Mutations in a nanobody against a Pcc1-like KEOPS subunit

The target was the Pcc1-like subunit of an archaeal KEOPS complex.

Target sequence: MKPESQLTFSFETHTEAAALGSVLRPEIKSDSRVKTMLEIKDSQLLLTINATDRNAFRSTVNSYARWIRLYEDIGGIE

Starting nanobody, numbered sequentially along the chain: QVQLVESGGGLVQAGGSLRLSCAASGITSSILNIGWYRQAPGKERELVAGILWVGGFTYYADSVKGRFTISRDNAKNTVYLQMNSLKPEDTAVYYCAADLDNDDDEEYWGQGTQVTVSS

The predicted pose of the binder on its target:
């Protein structure tokens, strides 16, 4: 798959990273255009996004950004 | 109307550094994502780096990881790309692009700035 990129979210604690991870995991999608993998490593949450084209990649990244903004607005993260 | 203005491109020797700026104006809704892309002659435009406005989270193409750093000015709608350890293969026109948090799927692009890395 091309392009591929990895989003890295760094937190102070593993608990914070795991909390975001548990909320994001049901939203992780894989289809013919995009494969997304979520990992928690220490205090980091890593999203690896493999998309068939730039538009699929952009749409996926923006979807997670909107979701995280909503999560932040309800007091989920700082 | 939304405008993105790139600056900072130029000619630099291999191993050198440049800092690109992308200033966004005319913003009518929250910025969601600003990214840097590049296109060399005869090649497809490729992702370089990007930054999410929520939390300031960053992402990078593998080819530039560890050499390029994206950042933003918290007080402004401006994003920077610090390019270190430049290589001839980094030669390209560099574009910034912005996505806004609205119902519009439209992506906004700058005019591009040329970066040339000589050996």
């Amino acid at each position: 798959m091309k392009p591929e990129s990895q989003l890295t979210f760094s937190f102070e604690t593993h608990t914070e990273a795991a909390a975001l991870g548990s909320v994001l995991r049901p939203e992780i999608k894989s289809d013919s255009r995009v494969k997304t993998m979520l990992e928690i490593k220490d205090s980091q949450l890593l999203l690896t996004i493999n998309a068939t084209d730039r538009n699929a990649f952009r749409s996926t990244v923006n979807s997670y950004a909107r979701w995280i903004r909503l999560y932040e607005d309800i007091g989920g993260i700082e | 109307q939304v405008q993105l203005v790139e600056s900072g491109g130029g000619l630099v020797q291999a191993g050198g550094s440049l800092r690109l700026s992308c200033a966004a104006s005319g913003i009518t809704s929250s910025i969601l994502n600003i990214g840097w892309y590049r296109q060399a002659p005869g090649k497809e435009r490729e992702l370089v780096a990007g930054i999410l406005w929520v939390g300031g989270f960053t992402y990078y193409a593998d080819s530039v990881k560890g050499r390029f750093t994206i950042s933003r000015d918290n007080a402004k709608n401006t994003v920077y790309l610090q390019m270190n350890s430049l290589k001839p293969e980094d030669t390209a026109v560099y574009y910034c692009a912005a996505d806004l948090d609205n119902d519009d799927d439209e992506e906004y692009w700058g005019q591009g700035t040329q970066v040339t890395v000589s050996s």

All structures and effects described here were computed, and none was measured.

The first round tried N102S in CDR3, which had a neutral influence on predicted binding. Asparagine and serine both only grazed the target's Arg66, so little contact was at stake. The starting sequence remained the working design.

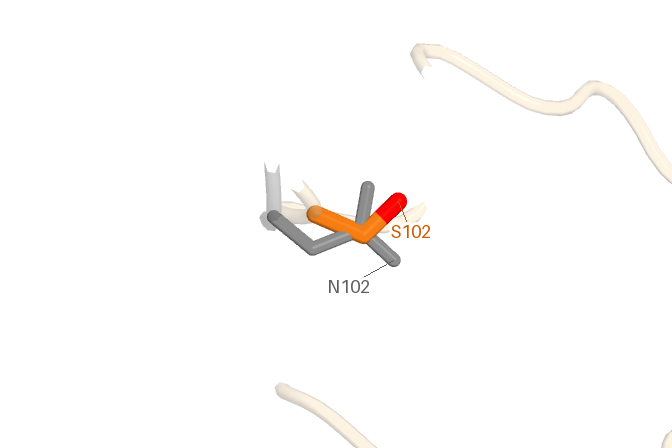
N102S, with no target residue near enough to draw; close-ups show old side chains in gray, new ones in orange and target residues in blue. Dashes in these pictures mark polar contacts in a single prediction; the text goes by what most predictions agree on, which may be fewer bonds.

The N33Q variant, in CDR1, was predicted to leave the nanobody better able to bind. Asn33 had hydrogen bonded to the target's Asn62. Glutamine kept that bond and also packed against Val61 on the same helix, probably because it carries the same amide one carbon farther out. N33Q entered the working design.

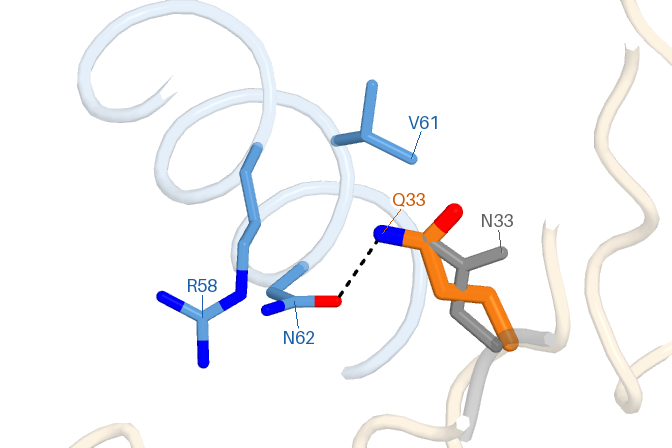
N33Q with target Arg58, Val61 and Asn62.

On the next prediction, L32I in CDR1 would make binding weaker. Leu32 lay against the target's Asn62, Ala65 and Arg66. Isoleucine, which branches closer to the backbone, missed Ala65, and the binder's Gln33 lost its contact with Val61. The altered shape may have unsettled its neighbor, and Leu32 was retained.

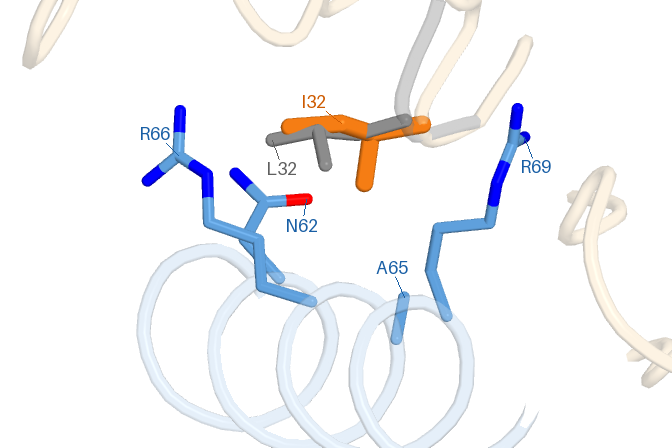
L32I with target Asn62, Ala65, Arg66 and Arg69.

D105N in CDR3 gave no appreciable change in predicted binding. The backbone hydrogen bond to the target's Arg58 survived, and the neutral amide added a hydrogen bond to Arg66. A negative charge seemed unnecessary here, but the working design kept Asp105.

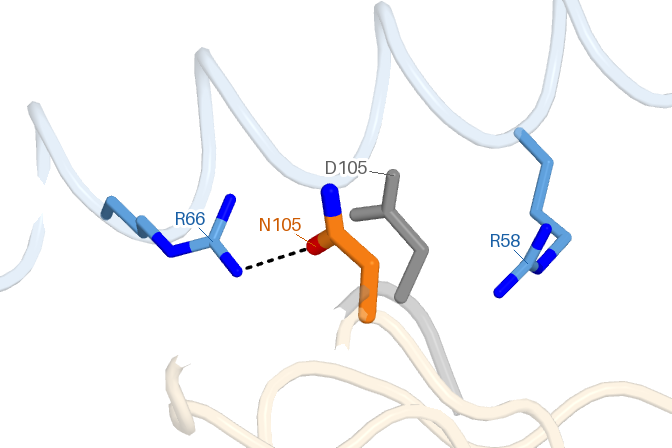
D105N with target Arg58 and Arg66.

The predicted affinity of the S30D variant, set against the working design, came out about even. Ser30 in CDR1 had only brushed the target's Arg69, whereas aspartate formed a salt bridge with it. Ion pairs at an interface's edge compete with water, which may explain the lack of benefit. The mutation was not kept.

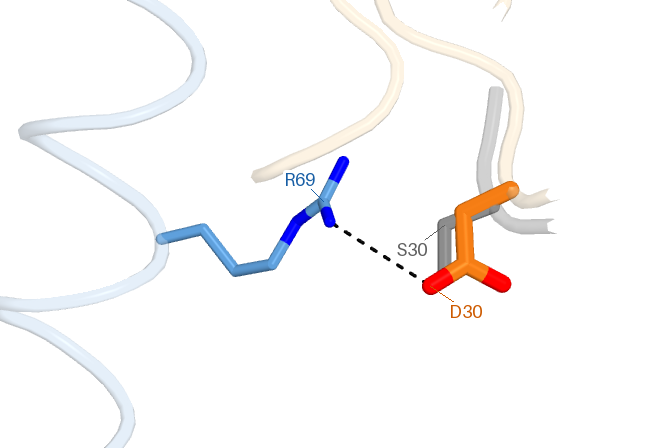
S30D with target Arg69.

Predicted binding under Y59T was severely impaired. The ring of Tyr59 in CDR2 had rested on the target's Leu7 and Phe57, linking a strand to a helix. With threonine, the nanobody could not be placed on the target with confidence. The short side chain probably could not cover this hydrophobic patch, and Tyr59 stayed.

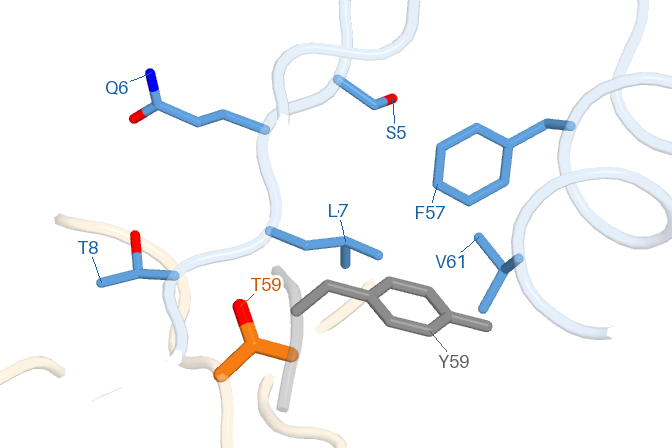
Y59T with target Ser5, Leu7, Phe57 and Val61.

F57G in CDR2 strongly favored binding in the prediction. The binder's Phe57 had packed against the target's Phe9, while glycine made only glancing contact with Leu7, Thr8 and Phe9. However, the binder's Leu52 now packed on Phe9, and its Tyr59 on Val61. Removing the ring apparently let the rest of CDR2 settle against the target. F57G joined N33Q in the working design.

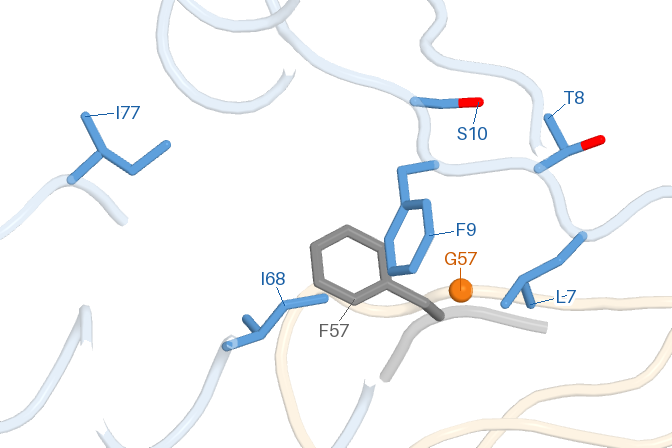
F57G with target Leu7, Thr8, Phe9 and Ile68.

The G57I variant was predicted to be far less able to bind. Isoleucine reached the target's Phe9, but the Leu52 and Tyr59 contacts just gained disappeared. So did a backbone-to-backbone hydrogen bond between the binder's Thr58 and the target's Thr8. Bulk here seemed to hold CDR2 away from the target's strand, and Gly57 was retained.

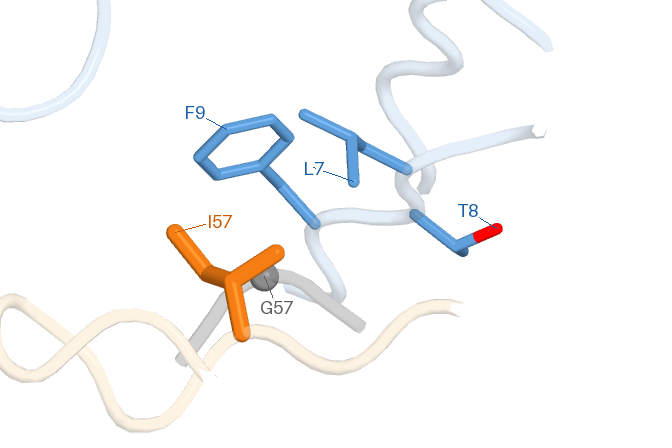
G57I with target Leu7, Thr8 and Phe9.

By prediction, D99S in CDR3 would make binding about the same. Asp99 packed against the target's Arg58 and Asn62, with a salt bridge to the first and a hydrogen bond to the second. Serine hydrogen bonded to both, suggesting that a small polar group could substitute for the charge. The working design kept Asp99.

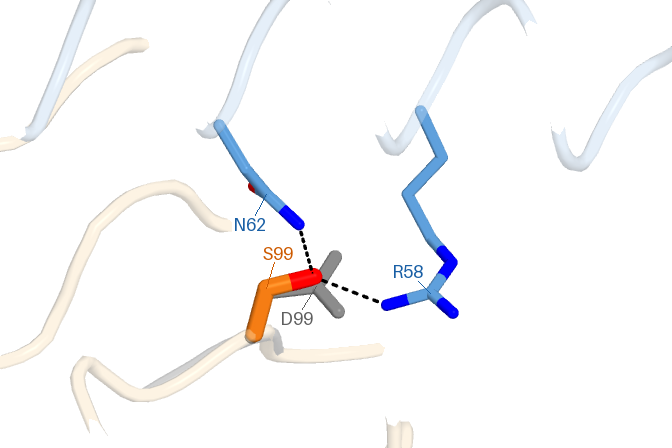
D99S with target Arg58 and Asn62.

W53F in CDR2 brought no real change in modelled binding. Neither tryptophan nor phenylalanine made a consistent contact with the target, so the size of this ring probably mattered little. Trp53 stayed.

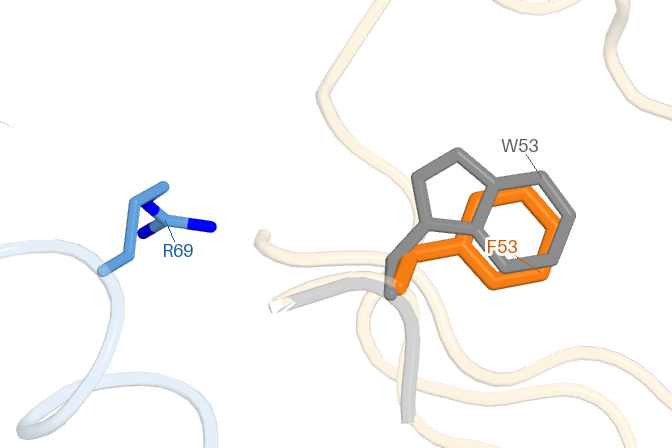
W53F with target Arg69.

The computed affinity of the I31Y variant came out roughly level with that of the working design. Ile31 in CDR1 had no persistent target contact. In the variant, the backbones of the binder's Tyr31 and Ser29 hydrogen bonded to the target's Arg69, while Val54 slipped off Ile68. These shifts may have offset each other, and the mutation was set aside.

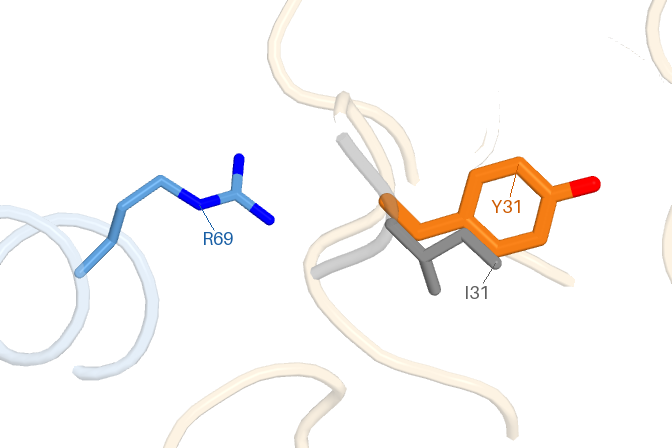
I31Y with target Arg69.

Predicted binding under G55L was improved. Gly55 in CDR2 had only skimmed the target's Phe9, Ile68 and Glu72. Leucine packed against Phe9, Phe11 and Ile68, probably filling a hydrophobic space between strand and helix that glycine had left empty. G55L was carried forward with N33Q/F57G.

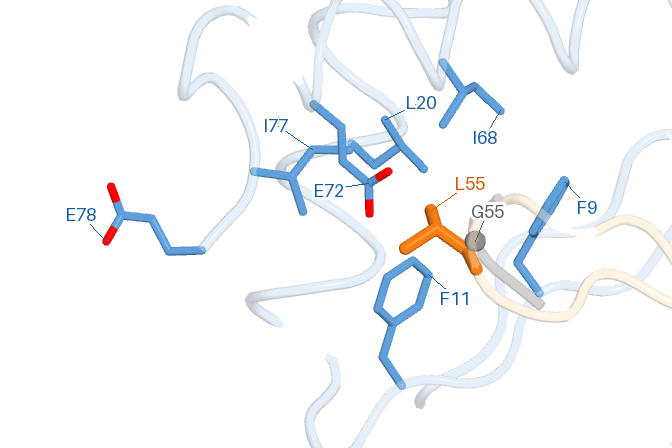
G55L with target Phe9, Phe11, Ile68 and Glu72.

Q33P strongly disfavored binding in the prediction, and no reliable bound arrangement emerged. Proline lacks the amide through which Gln33 could hydrogen bond to the target's Asn62 while lying against Val61. It also restricts the backbone and may have distorted CDR1. Gln33 was retained.

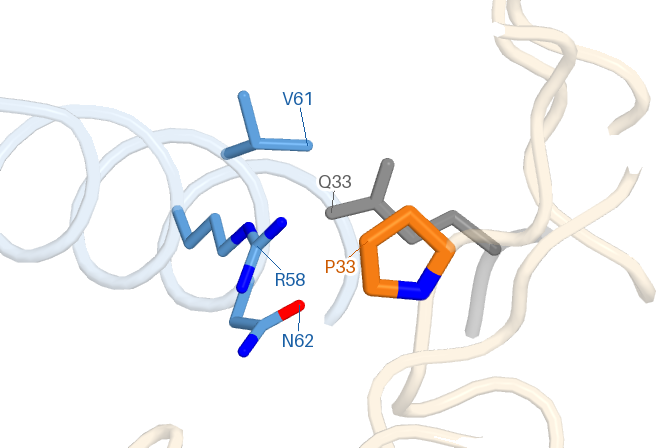
Q33P with target Arg58, Val61 and Asn62.

The L32V variant was expected to be about as able to bind as the working design. Valine kept the contact with the target's Asn62 but lost Ala65 and Arg66. The binder's Leu100 gained a backbone hydrogen bond to Arg66, and its Ile31 lost one to Arg69. The contacts did not clearly explain why valine was tolerated when isoleucine had not been, although the working design had changed in between. Leu32 stayed.

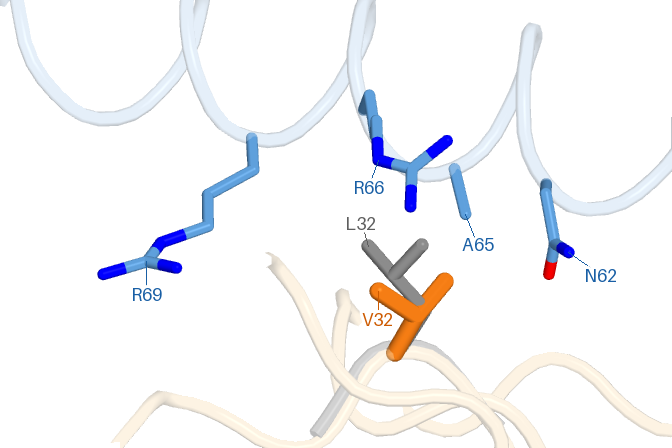
L32V with target Asn62, Ala65, Arg66 and Arg69.

On prediction, Q33F would make binding much weaker. Here too, the position of the nanobody became uncertain. Phenylalanine cannot replace the side-chain hydrogen bond to the target's Asn62, and its ring may have been too large to fit beside Val61. Both amides tried at this position had kept that bond. The mutation was dropped.

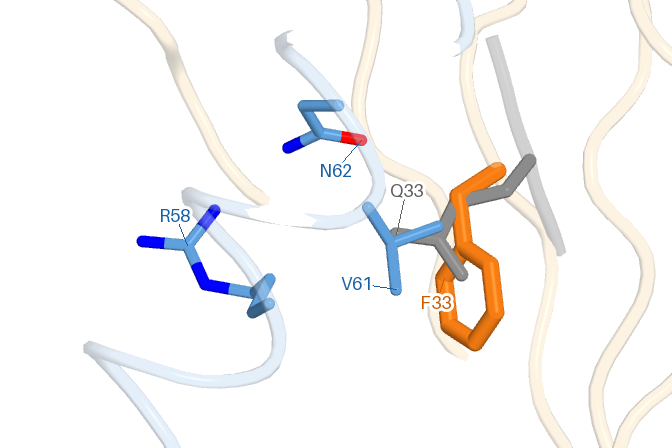
Q33F laid onto the earlier design's pose, with target Arg58, Val61 and Asn62.

D99Y gave a much worse predicted binder. Tyrosine lost the aspartate's contacts with the target's Arg58 and Asn62 and lay against Ser22 instead, indicating a different pose. The binder's Tyr37 also lost a hydrogen bond to Arg54, and its Glu107 stopped packing on Arg58. Since serine had been tolerated, bulk was a likelier cause than the lost charge. Asp99 remained.

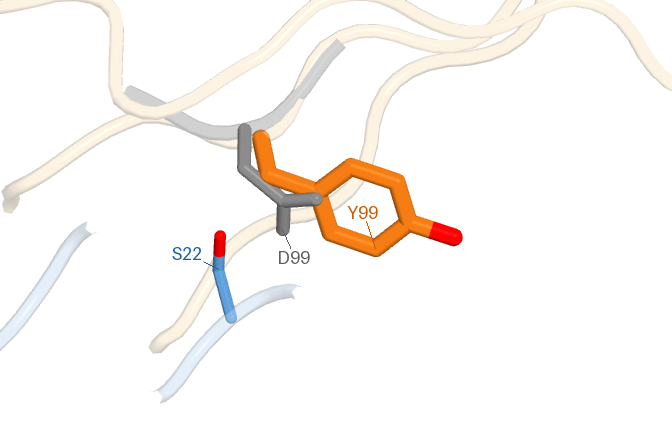
D99Y with target Ser22, the old binder laid onto the new pose.

The predicted affinity of the G57Y variant fell far behind that of the working design. Tyrosine packed on the target's Phe9, and the binder's Leu55 shifted from Phe9 to Ile77. The binder's Val54 lost Ala65 and its Tyr37 lost the bond to Arg54, while its Glu46 picked up the target's Met1. Like phenylalanine and isoleucine, tyrosine seemed to gain its own contact at its neighbors' expense. Gly57 was kept.

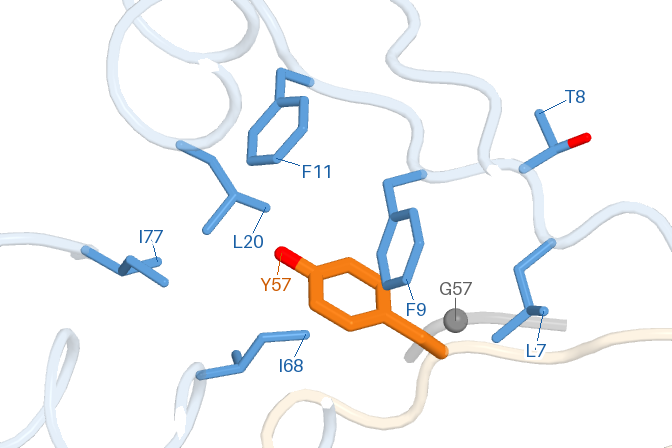
G57Y with target Phe9, Phe11, Ile68 and Ile77.

Modelled binding under L55P was greatly impaired. Proline still touched the target's Phe9 and Ile68 but no longer reached Phe11. The binder's Val54 lost Ala65, although its Trp109 gained a contact with Arg54. Glycine had also lacked the Phe11 contact, so proline's rigid backbone may have added to the penalty by reshaping CDR2. Leu55 stayed.

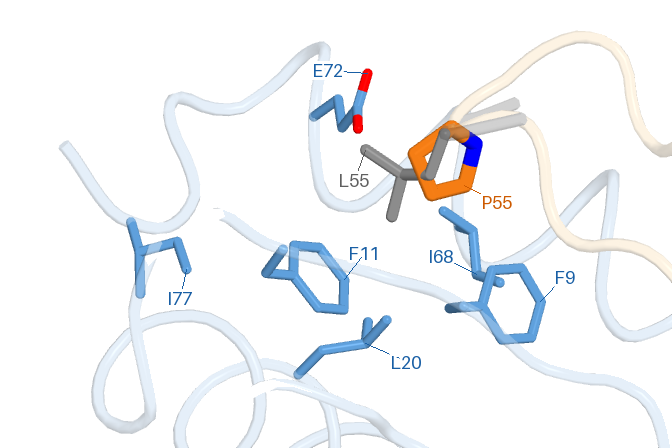
L55P with target Phe9, Phe11 and Ile68.

The best design overall was N33Q/G55L/F57G. It had a confidently modelled interface and was predicted to bind far better than the starting nanobody.

Final sequence: QVQLVESGGGLVQAGGSLRLSCAASGITSSILQIGWYRQAPGKERELVAGILWVLGGTYYADSVKGRFTISRDNAKNTVYLQMNSLKPEDTAVYYCAADLDNDDDEEYWGQGTQVTVSS

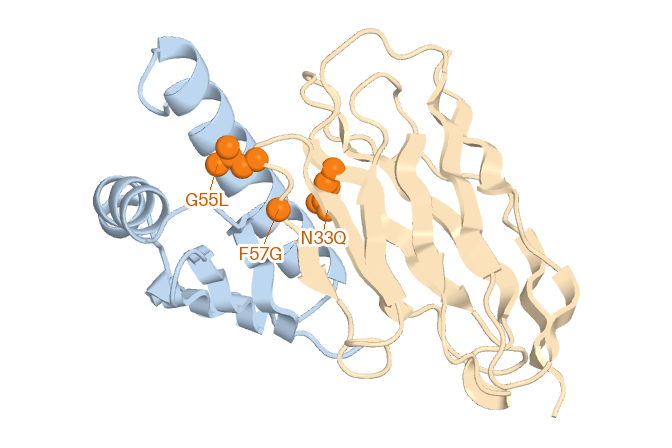
The final complex, with the target in pale blue, the binder in pale orange and the side chains that differ from the start as orange spheres.

The predictions favored a close CDR2 fit over the target's hydrophobic surface of Leu7, Phe9, Phe11, Phe57, Val61, Ala65 and Ile68. On the binder, that meant leucine at 55 and the large ring of Tyr59, supported by Leu52 and Val54. It also meant glycine at 57, which apparently left room for these side chains and for the Thr58 backbone to pair with the target's Thr8.

Around the target's Asn62, the predictions favored glutamine at binder position 33, a small polar residue at 99, and leucine or valine at 32. The binder's Asp101, Asp105 and Glu107 paired with the target's Arg54, Arg58, Arg66 and Arg69, although neither adding a charge at 30 nor removing one at 99 or 105 made much difference. The changes to avoid, on these predictions, were bulky side chains at 57, aromatic rings at 33 or 99, proline at 33 or 55, a short residue such as threonine at 59 and, less severely, isoleucine at 32.